The target is a Roadblock/LAMTOR2 domain-containing protein from Acidobacteriota.

Target sequence: MFQQILDQLIERVPEALAATFNDRDGDPICSRTIQVSNEGLQLLGAYQHVVKRHLQQAVEEFDRGEVKQVAFATDQHWILMMGAKEQCTLVLVMQREGLLGRARFYMEQAIGALNDEL

Starting nanobody, numbered sequentially along the chain: EVQLVESGGGLVKPGGSLRLSCAASGFTVSGYSMAWFRQAPGKEREFVSAILRDGKILYARSVKGRFTISRDNAKNSLYLQMNSLRAEDTAVYYCAARDLLTGSGFFPENAYWGQGTLVTVSS

A model of the two together, with the target as the first chain:
Amino acid sequence: MFQQILDQLIERVPEALAATFNDRDGDPICSRTIQVSNEGLQLLGAYQHVVKRHLQQAVEEFDRGEVKQVAFATDQHWILMMGAKEQCTLVLVMQREGLLGRARFYMEQAIGALNDEL
Amino acid sequence: EVQLVESGGGLVKPGGSLRLSCAASGFTVSGYSMAWFRQAPGKEREFVSAILRDGKILYARSVKGRFTISRDNAKNSLYLQMNSLRAEDTAVYYCAARDLLTGSGFFPENAYWGQGTLVTVSS
């Protein structure tokens, strides 16, 4: 179910390093990682939680709707976040060499399948 | 010291019911997101249900309508009522809690886990 959906996402995005599907409180419903250090994962998890909360707060202050997608880059990684049903969030971490458009396309397909499993 | 202790597992026939309990100590369950996960033999651990700090409840589709999660703040406990049990529900069931002040969506080791309780559904 959730595991298979994340496995397919990672398979279809060759540069993917990790994917996680989190509930509204930031707790993982399901996660998949390809050999990434625990320190790197800890940093990315902390960033994901903080970034999502601050961006959503800013959007609400301007009455501009709900944040649907976020992408940001470090010098080594792309981090993409997309909203799902029940305020859940899909997060994908990938190498900078990857194709952002391909990753977003398959994340959107994964969101459809993840929503069906909620 | 934080501890989660599951109980209530056992052997049951298909169509039967069980109620799992998770007693928490070292923290107050109302301050945490609490969840049930399960792991069948030879399979990876999978999400079953969660109750969030604000009381919102999530279920995996495979258990929706059959399982009910609840939290009793007075007893500092989490429960999973399992009805209409099927063979595919056979698994070790784990209780989990996450402290949002220190927890992360990527790091399962930042959650507290119980030791698990075995549920076997067989003819």
């Amino acid at each position: 179910m959730f595991q298979q959906i994340l496995d397919q996402l990672i398979e279809r995005v060759p540069e993917a390093l990790a994917a996680t599907f989190n509930d509204r409180d930031g707790d993982p419903i399901c996660s998949r990682t390809i050999q990434v250090s625990n320190e790197g994962l800890q940093l990315l998890g902390a960033y994901q939680h903080v970034v999502k909360r601050h961006l959503q707060q800013a959007v609400e202050e301007f009455d501009r709707g709900e944040v649907k997608q976020v992408a940001f880059a470090t010098d080594q990684h792309w981090i993409l976040m997309m909203g799902a049903k029940e305020q859940c969030t899909l997060v994908l971490v990938m190498q900078r060499e990857g194709l952002l458009g391909r990753a977003r396309f398959y994340m959107e397909q994964a969101i459809g399948a993840l929503n069906d499993e909620l | 010291e934080v501890q989660l202790v599951e109980s209530g597992g056992g052997l049951v026939k298909p169509g039967g019911s069980l109620r799992l309990s998770c007693a928490a100590s070292g923290f107050t369950v109302s301050g945490y997101s609490m969840a049930w996960f399960r792991q069948a033999p030879g399979k990876e651990r999978e999400f079953v249900s969660a109750i969030l700090r604000d009381g919102k409840i999530l279920y995996a589709r495979s258990v929706k309508g059959r399982f009910t999660i609840s939290r009793d703040n007075a007893k500092n406990s989490l429960y999973l009522q399992m009805n209409s049990l099927r063979a595919e529900d056979t698994a070790v069931y784990y209780c989990a809690a996450r402290d949002l002040l220190t927890g992360s969506g990527f790091f399962p080791e930042n959650a507290y886990w119980g030791q698990g309780t075995l549920v076997t559904v067989s003819s």

All structures and binding outcomes here come from computation, not from measurement.

The first mutant is L58F/F107V. In the starting design, our first incumbent, Leu58 in CDR2 rests against target Glu86, and Phe107 in CDR3 lies on target Leu41 and Gln42. Computed binding goes down sharply. No reliable pose emerges, but valine plausibly cannot cover as much of that helix as a phenyl ring.

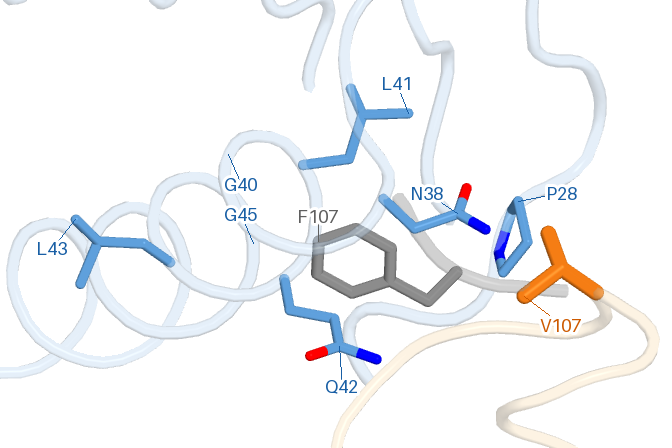
F107V on the incumbent's pose near target Leu41 and Gln42, with the old side chain gray, the new one orange and target residues blue. Throughout, dashed lines are the polar contacts of just the one model drawn; the text follows the consensus of the predictions, so the two can differ.

S33H/F107Y changes the same phenylalanine along with Ser33 in CDR1, which hydrogen bonds to target Asp25 and Asp27. This mutant is predicted to bind far more weakly and cannot be placed with confidence. Both mutations add bulk, so crowding at either site is possible.

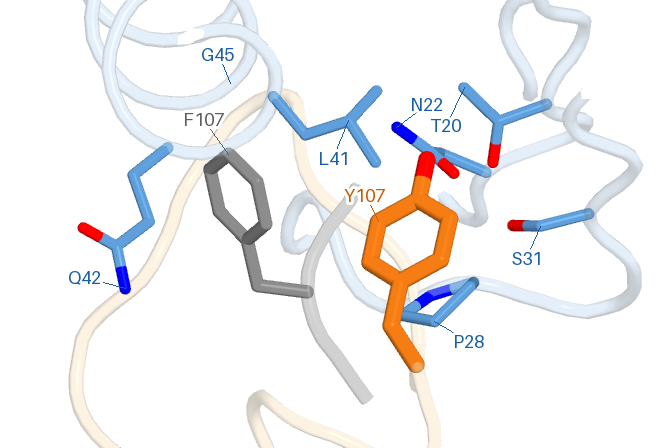
F107Y on the incumbent's pose, with target Pro28, Leu41 and Gln42.

L58V/F107N again replaces the leucine beside target Glu86 and the ring on target Leu41 and Gln42. The pair is predicted to be very harmful. The pose is uncertain, though a small polar amide seems a poor partner for a leucine. Every Phe107 substitution has come with a second mutation, so its share of the blame is unknown.

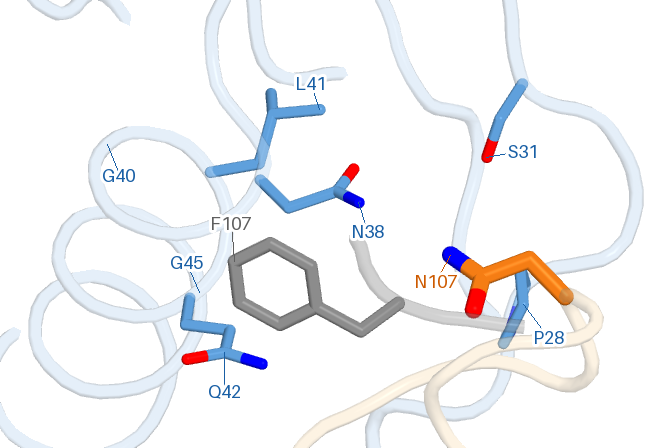
F107N on the incumbent's pose, with target Asn38, Leu41 and Gln42.

K56T/R98K alters two salt bridges. Lys56 in CDR2 pairs with target Glu86 and touches Arg24, while Arg98 in CDR3 pairs with target Asp27 and leans on Pro28. The change is predicted to weaken binding greatly, leaving no dependable pose. Threonine gives up a charge, and lysine may be unable to imitate arginine's flat, hydrogen-bonding tip.

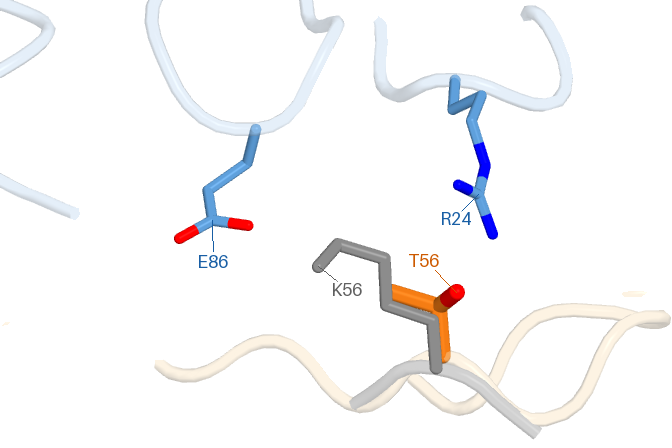
K56T on the incumbent's pose, with target Arg24 and Glu86.

D54G/R98K combines that lysine with removal of the CDR2 aspartate that bridges to target Arg24. Computed binding again goes far down, with no trustworthy complex. R98K is the common suspect, but glycine also sacrifices a charge pair and may loosen the loop.

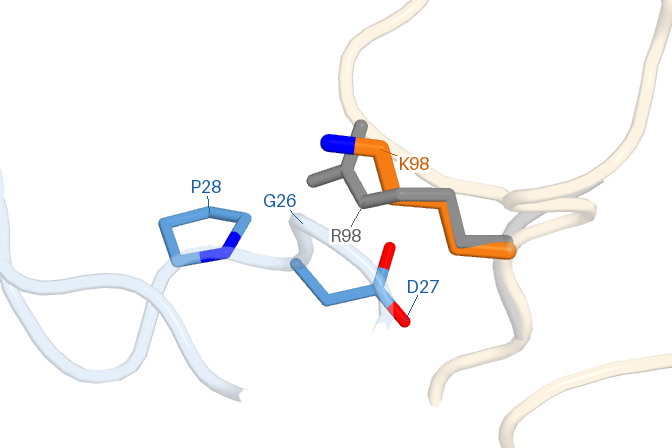
R98K on the incumbent's pose, with target Gly26, Asp27 and Pro28.

L52Y/Y59F stays within CDR2. Leu52 sits against the target loop of Asp23, Arg24 and Asp25, and Tyr59 grazes target Glu117 and Leu118. This mutant is predicted to bind much more tightly and becomes the incumbent.

Tyr52 keeps the packing and adds a hydrogen bond to target Asp23, while Phe59 stays peripheral. The pose shifts: binder Leu58 reaches target Leu118, binder Phe106 meets target Tyr47, and binder Arg53 loses its backbone hydrogen bond to target Asp25. Binder Lys56 also ends up near the like charge of target Arg24. Tyr52 is the likelier contributor, since its hydroxyl suits an acidic loop.

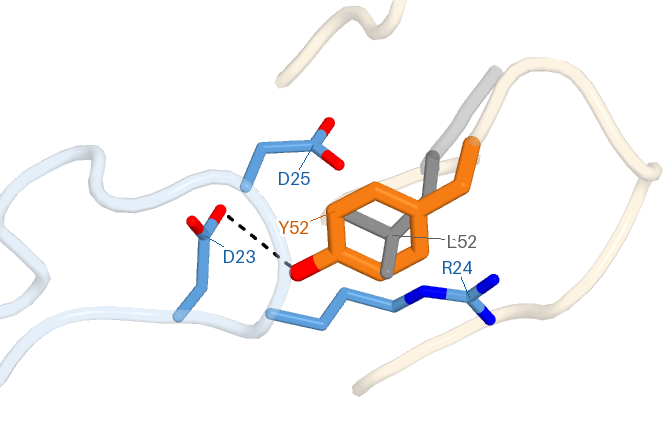
L52Y with target Asp23, Arg24 and Asp25.

I57A/L100S trims two hydrophobic residues. Ile57 in CDR2 has no stable target contact, and Leu100 in CDR3 lies against target Asp25. The pair is predicted to be helpful, and both are carried forward. Neither new residue holds a contact. The binder shifts, separating its Lys56 from target Arg24 and losing the hydrogen bond from its Lys64 to the backbone of target Leu118. Less charge repulsion, or better hydration of target Asp25, could explain the gain.

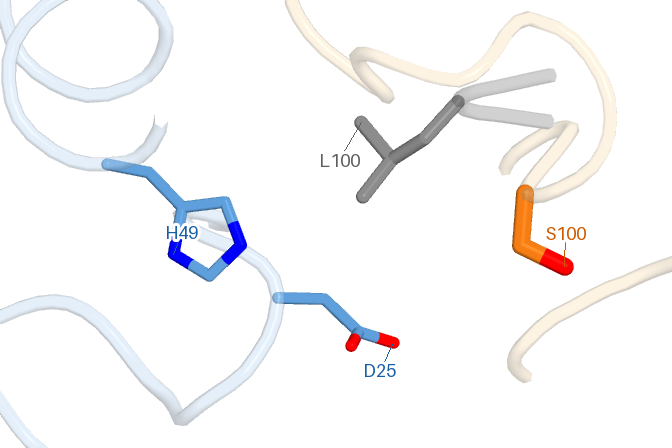
L100S with target Asp25 and His49.

In F59R/S104T, the old Phe59 only brushes target Glu117 and Leu118, and Ser104 in CDR3 has no lasting partner. The mutations are predicted to be harmless but bring no clear gain, so the incumbent stays. Arg59 remains marginal, Thr104 just reaches target Gln42, and a shifted pose gives binder Arg61 a salt bridge to target Glu117. Such light contact at the mutated sites probably explains the tolerance.

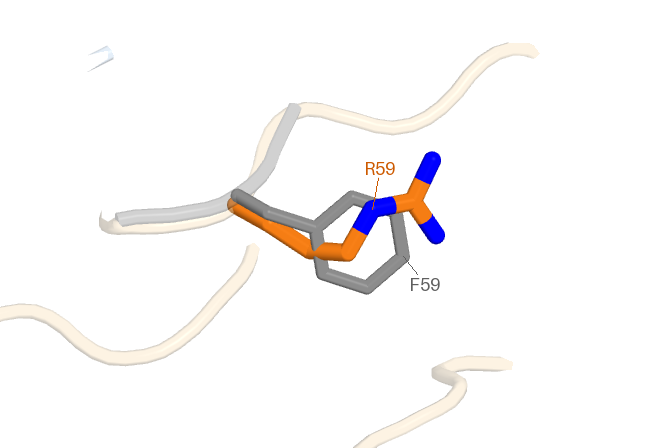
F59R, with no target residue near enough to draw.

R98N/G103A replaces the arginine paired with target Asp27 and a CDR3 glycine that skims target Arg53. Computed binding goes down steeply. Asn98 still touches and hydrogen bonds to target Asp27, but the salt bridge is gone, and Ala103 makes no steady contact. Lost charge is a reasonable explanation, although alanine could also restrict the loop's shape.

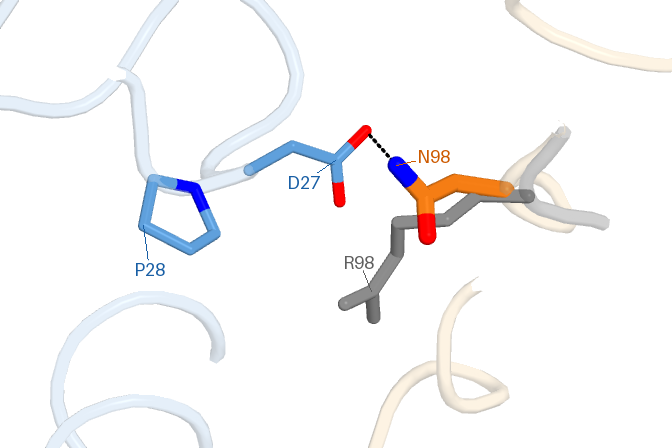
R98N with target Asp27 and Pro28.

Y52K/P108Y swaps the tyrosine bonded to target Asp23 and a CDR3 proline lightly touching target Gln42. The mutant is predicted to bind much more weakly. Yet Lys52 forms salt bridges to target Asp23, Asp25 and Asp27, and Tyr108 grazes that same Asp27, so the contacts alone do not explain it. Possible costs include stripping water from the charges, losing proline's rigidity, and renewed repulsion between binder Lys56 and target Arg24.

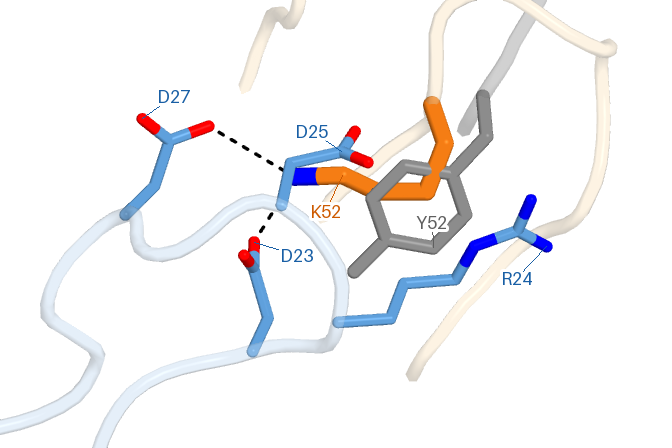
Y52K with target Asp23, Arg24, Asp25 and Asp27.

D54Y/F106Q changes the aspartate paired with target Arg24 and the CDR3 phenylalanine that now rests on target Val50. Together they are predicted to be very harmful, and no convincing pose remains. Giving up either the charge pair or the hydrophobic contact could be responsible.

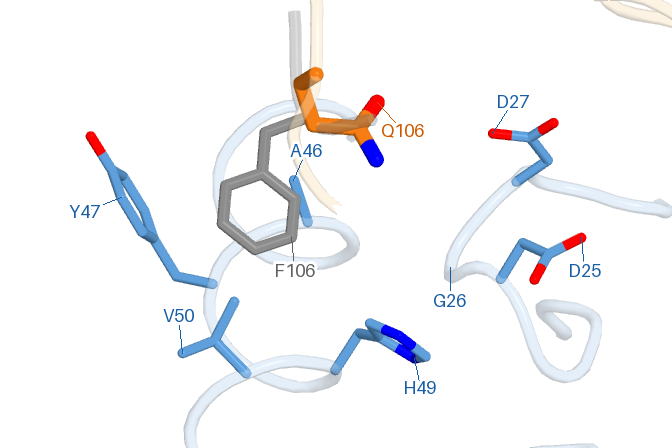
F106Q with target Tyr47, His49 and Val50.

F59Y/F106W restores tyrosine near target Glu117 and Leu118 and enlarges the ring on target Val50. This is predicted to weaken binding severely. The binder moves, with Tyr59 skimming target Leu118 and Trp106 lying against target Asp27. The indole may be too large for the old site, and a carboxylate is a poor substitute for a hydrophobic neighbor.

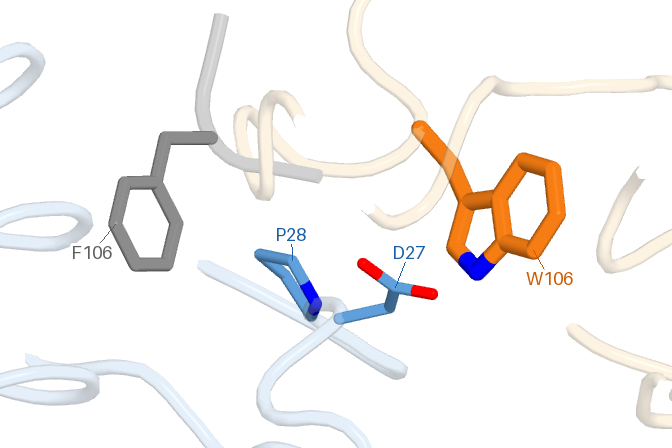
F106W with target Asp27 and Pro28, the old binder overlaid on the new pose.

F59Y/F106Y makes the same peripheral change but replaces the ring on target Val50 with tyrosine. Computed binding is essentially unchanged, and the incumbent stands. Tyr106 has no steady contact, which may be offset by binder Arg61 bridging to target Glu117 and binder Lys64 bonding to the backbone of target Leu118. Only position 106 differs from the previous mutant, which points to tryptophan as the problem there.

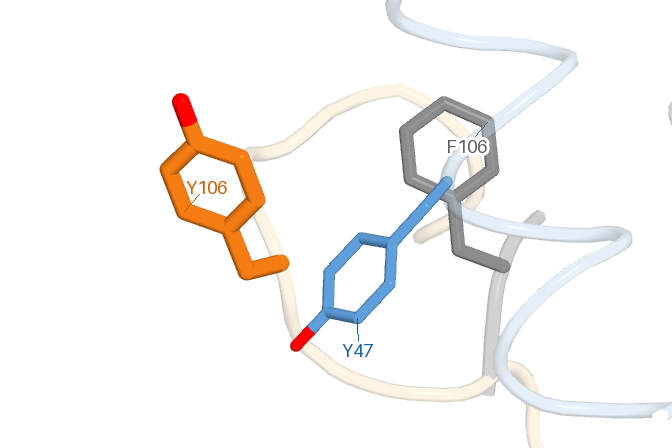
F106Y with target Tyr47, the old binder overlaid on the new pose.

R98K/F106W revisits the binder's contacts with target Asp27 and Val50. It is predicted to bind far more weakly. In a shifted pose, Lys98 bridges to target Asp23, Asp25 and Asp27, while Trp106 only brushes target Asp23, Pro28 and Ile29. The added salt bridges apparently cannot make up for a poorly seated ring, and lysine may carry its own cost.

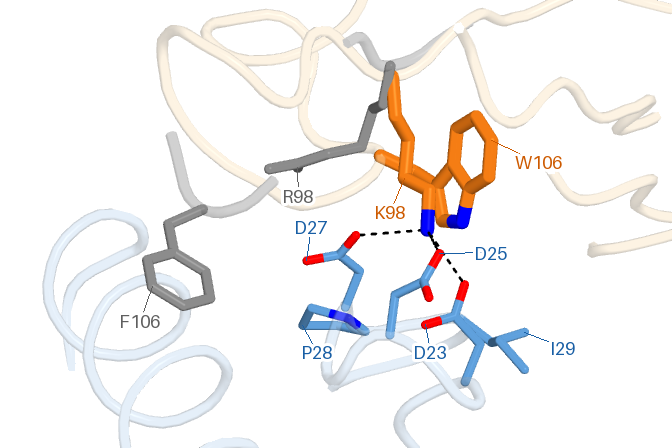
R98K/F106W with target Asp23, Asp25, Asp27, Pro28 and Ile29, the old binder overlaid on the new pose.

F59Y/S104H changes the phenylalanine at the fringe of target Glu117 and Leu118, plus the CDR3 serine that lacks a stable partner. The combination is predicted to strengthen binding and becomes the incumbent.

His104 makes a backbone-to-backbone hydrogen bond with target Gly26 and bonds to target Asp27 through both backbone and side chain. Binder Arg98 gains a salt bridge to target Asp23, and binder Phe106 gains contact with target Gly45 and Val91, though binder Ser33 loses its bond to target Asp25. Since Tyr59 remains marginal, histidine is the likelier cause, perhaps by fastening CDR3 to the acidic loop.

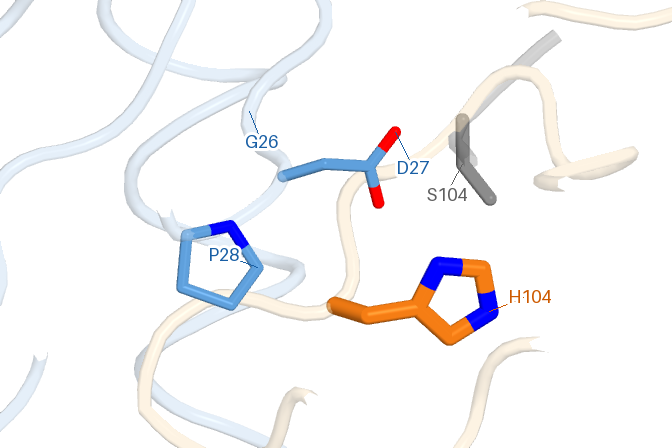
S104H with target Gly26, Asp27 and Pro28, the old binder overlaid on the new pose.

This last mutant is the best overall and is predicted to bind much more tightly than the start. With position 59 back to tyrosine, its net mutations are L52Y/I57A/L100S/S104H.

Final sequence: EVQLVESGGGLVKPGGSLRLSCAASGFTVSGYSMAWFRQAPGKEREFVSAIYRDGKALYARSVKGRFTISRDNAKNSLYLQMNSLRAEDTAVYYCAARDSLTGHGFFPENAYWGQGTLVTVSS

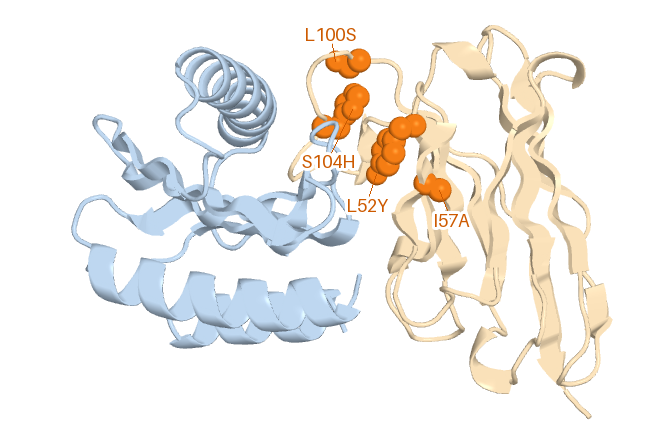
The final complex, with the target pale blue, the binder pale orange and the L52Y/I57A/L100S/S104H side chains as orange spheres.

The predictions favor a binder that meets the target's Asp23 to Asp27 loop with hydrogen bond donors and matched charges: tyrosine at 52, histidine at 104, arginine at 98, and aspartate at 54 opposite target Arg24. They also favor phenyl rings in CDR3. In the final model, Phe106 nestles among target Ala18, Ala19, Thr20, Leu41, Leu44, Gly45, Val91 and Val93, while binder Phe107 covers target Asn38, Leu41 and Gln42. The framework adds Glu44 against target Arg32, Phe47 on target Ile29, and Arg61 and Lys64 at the target's C-terminus.

Small residues at binder positions 57 and 100 are favored as a pair, and 59 looks tolerant. The predictions argue against tryptophan at 106 and, less certainly because mutations came in pairs, against lysine at 52 or replacing Asp54, Arg98 or Phe107. Extra salt bridges to the acidic loop do not guarantee better computed binding.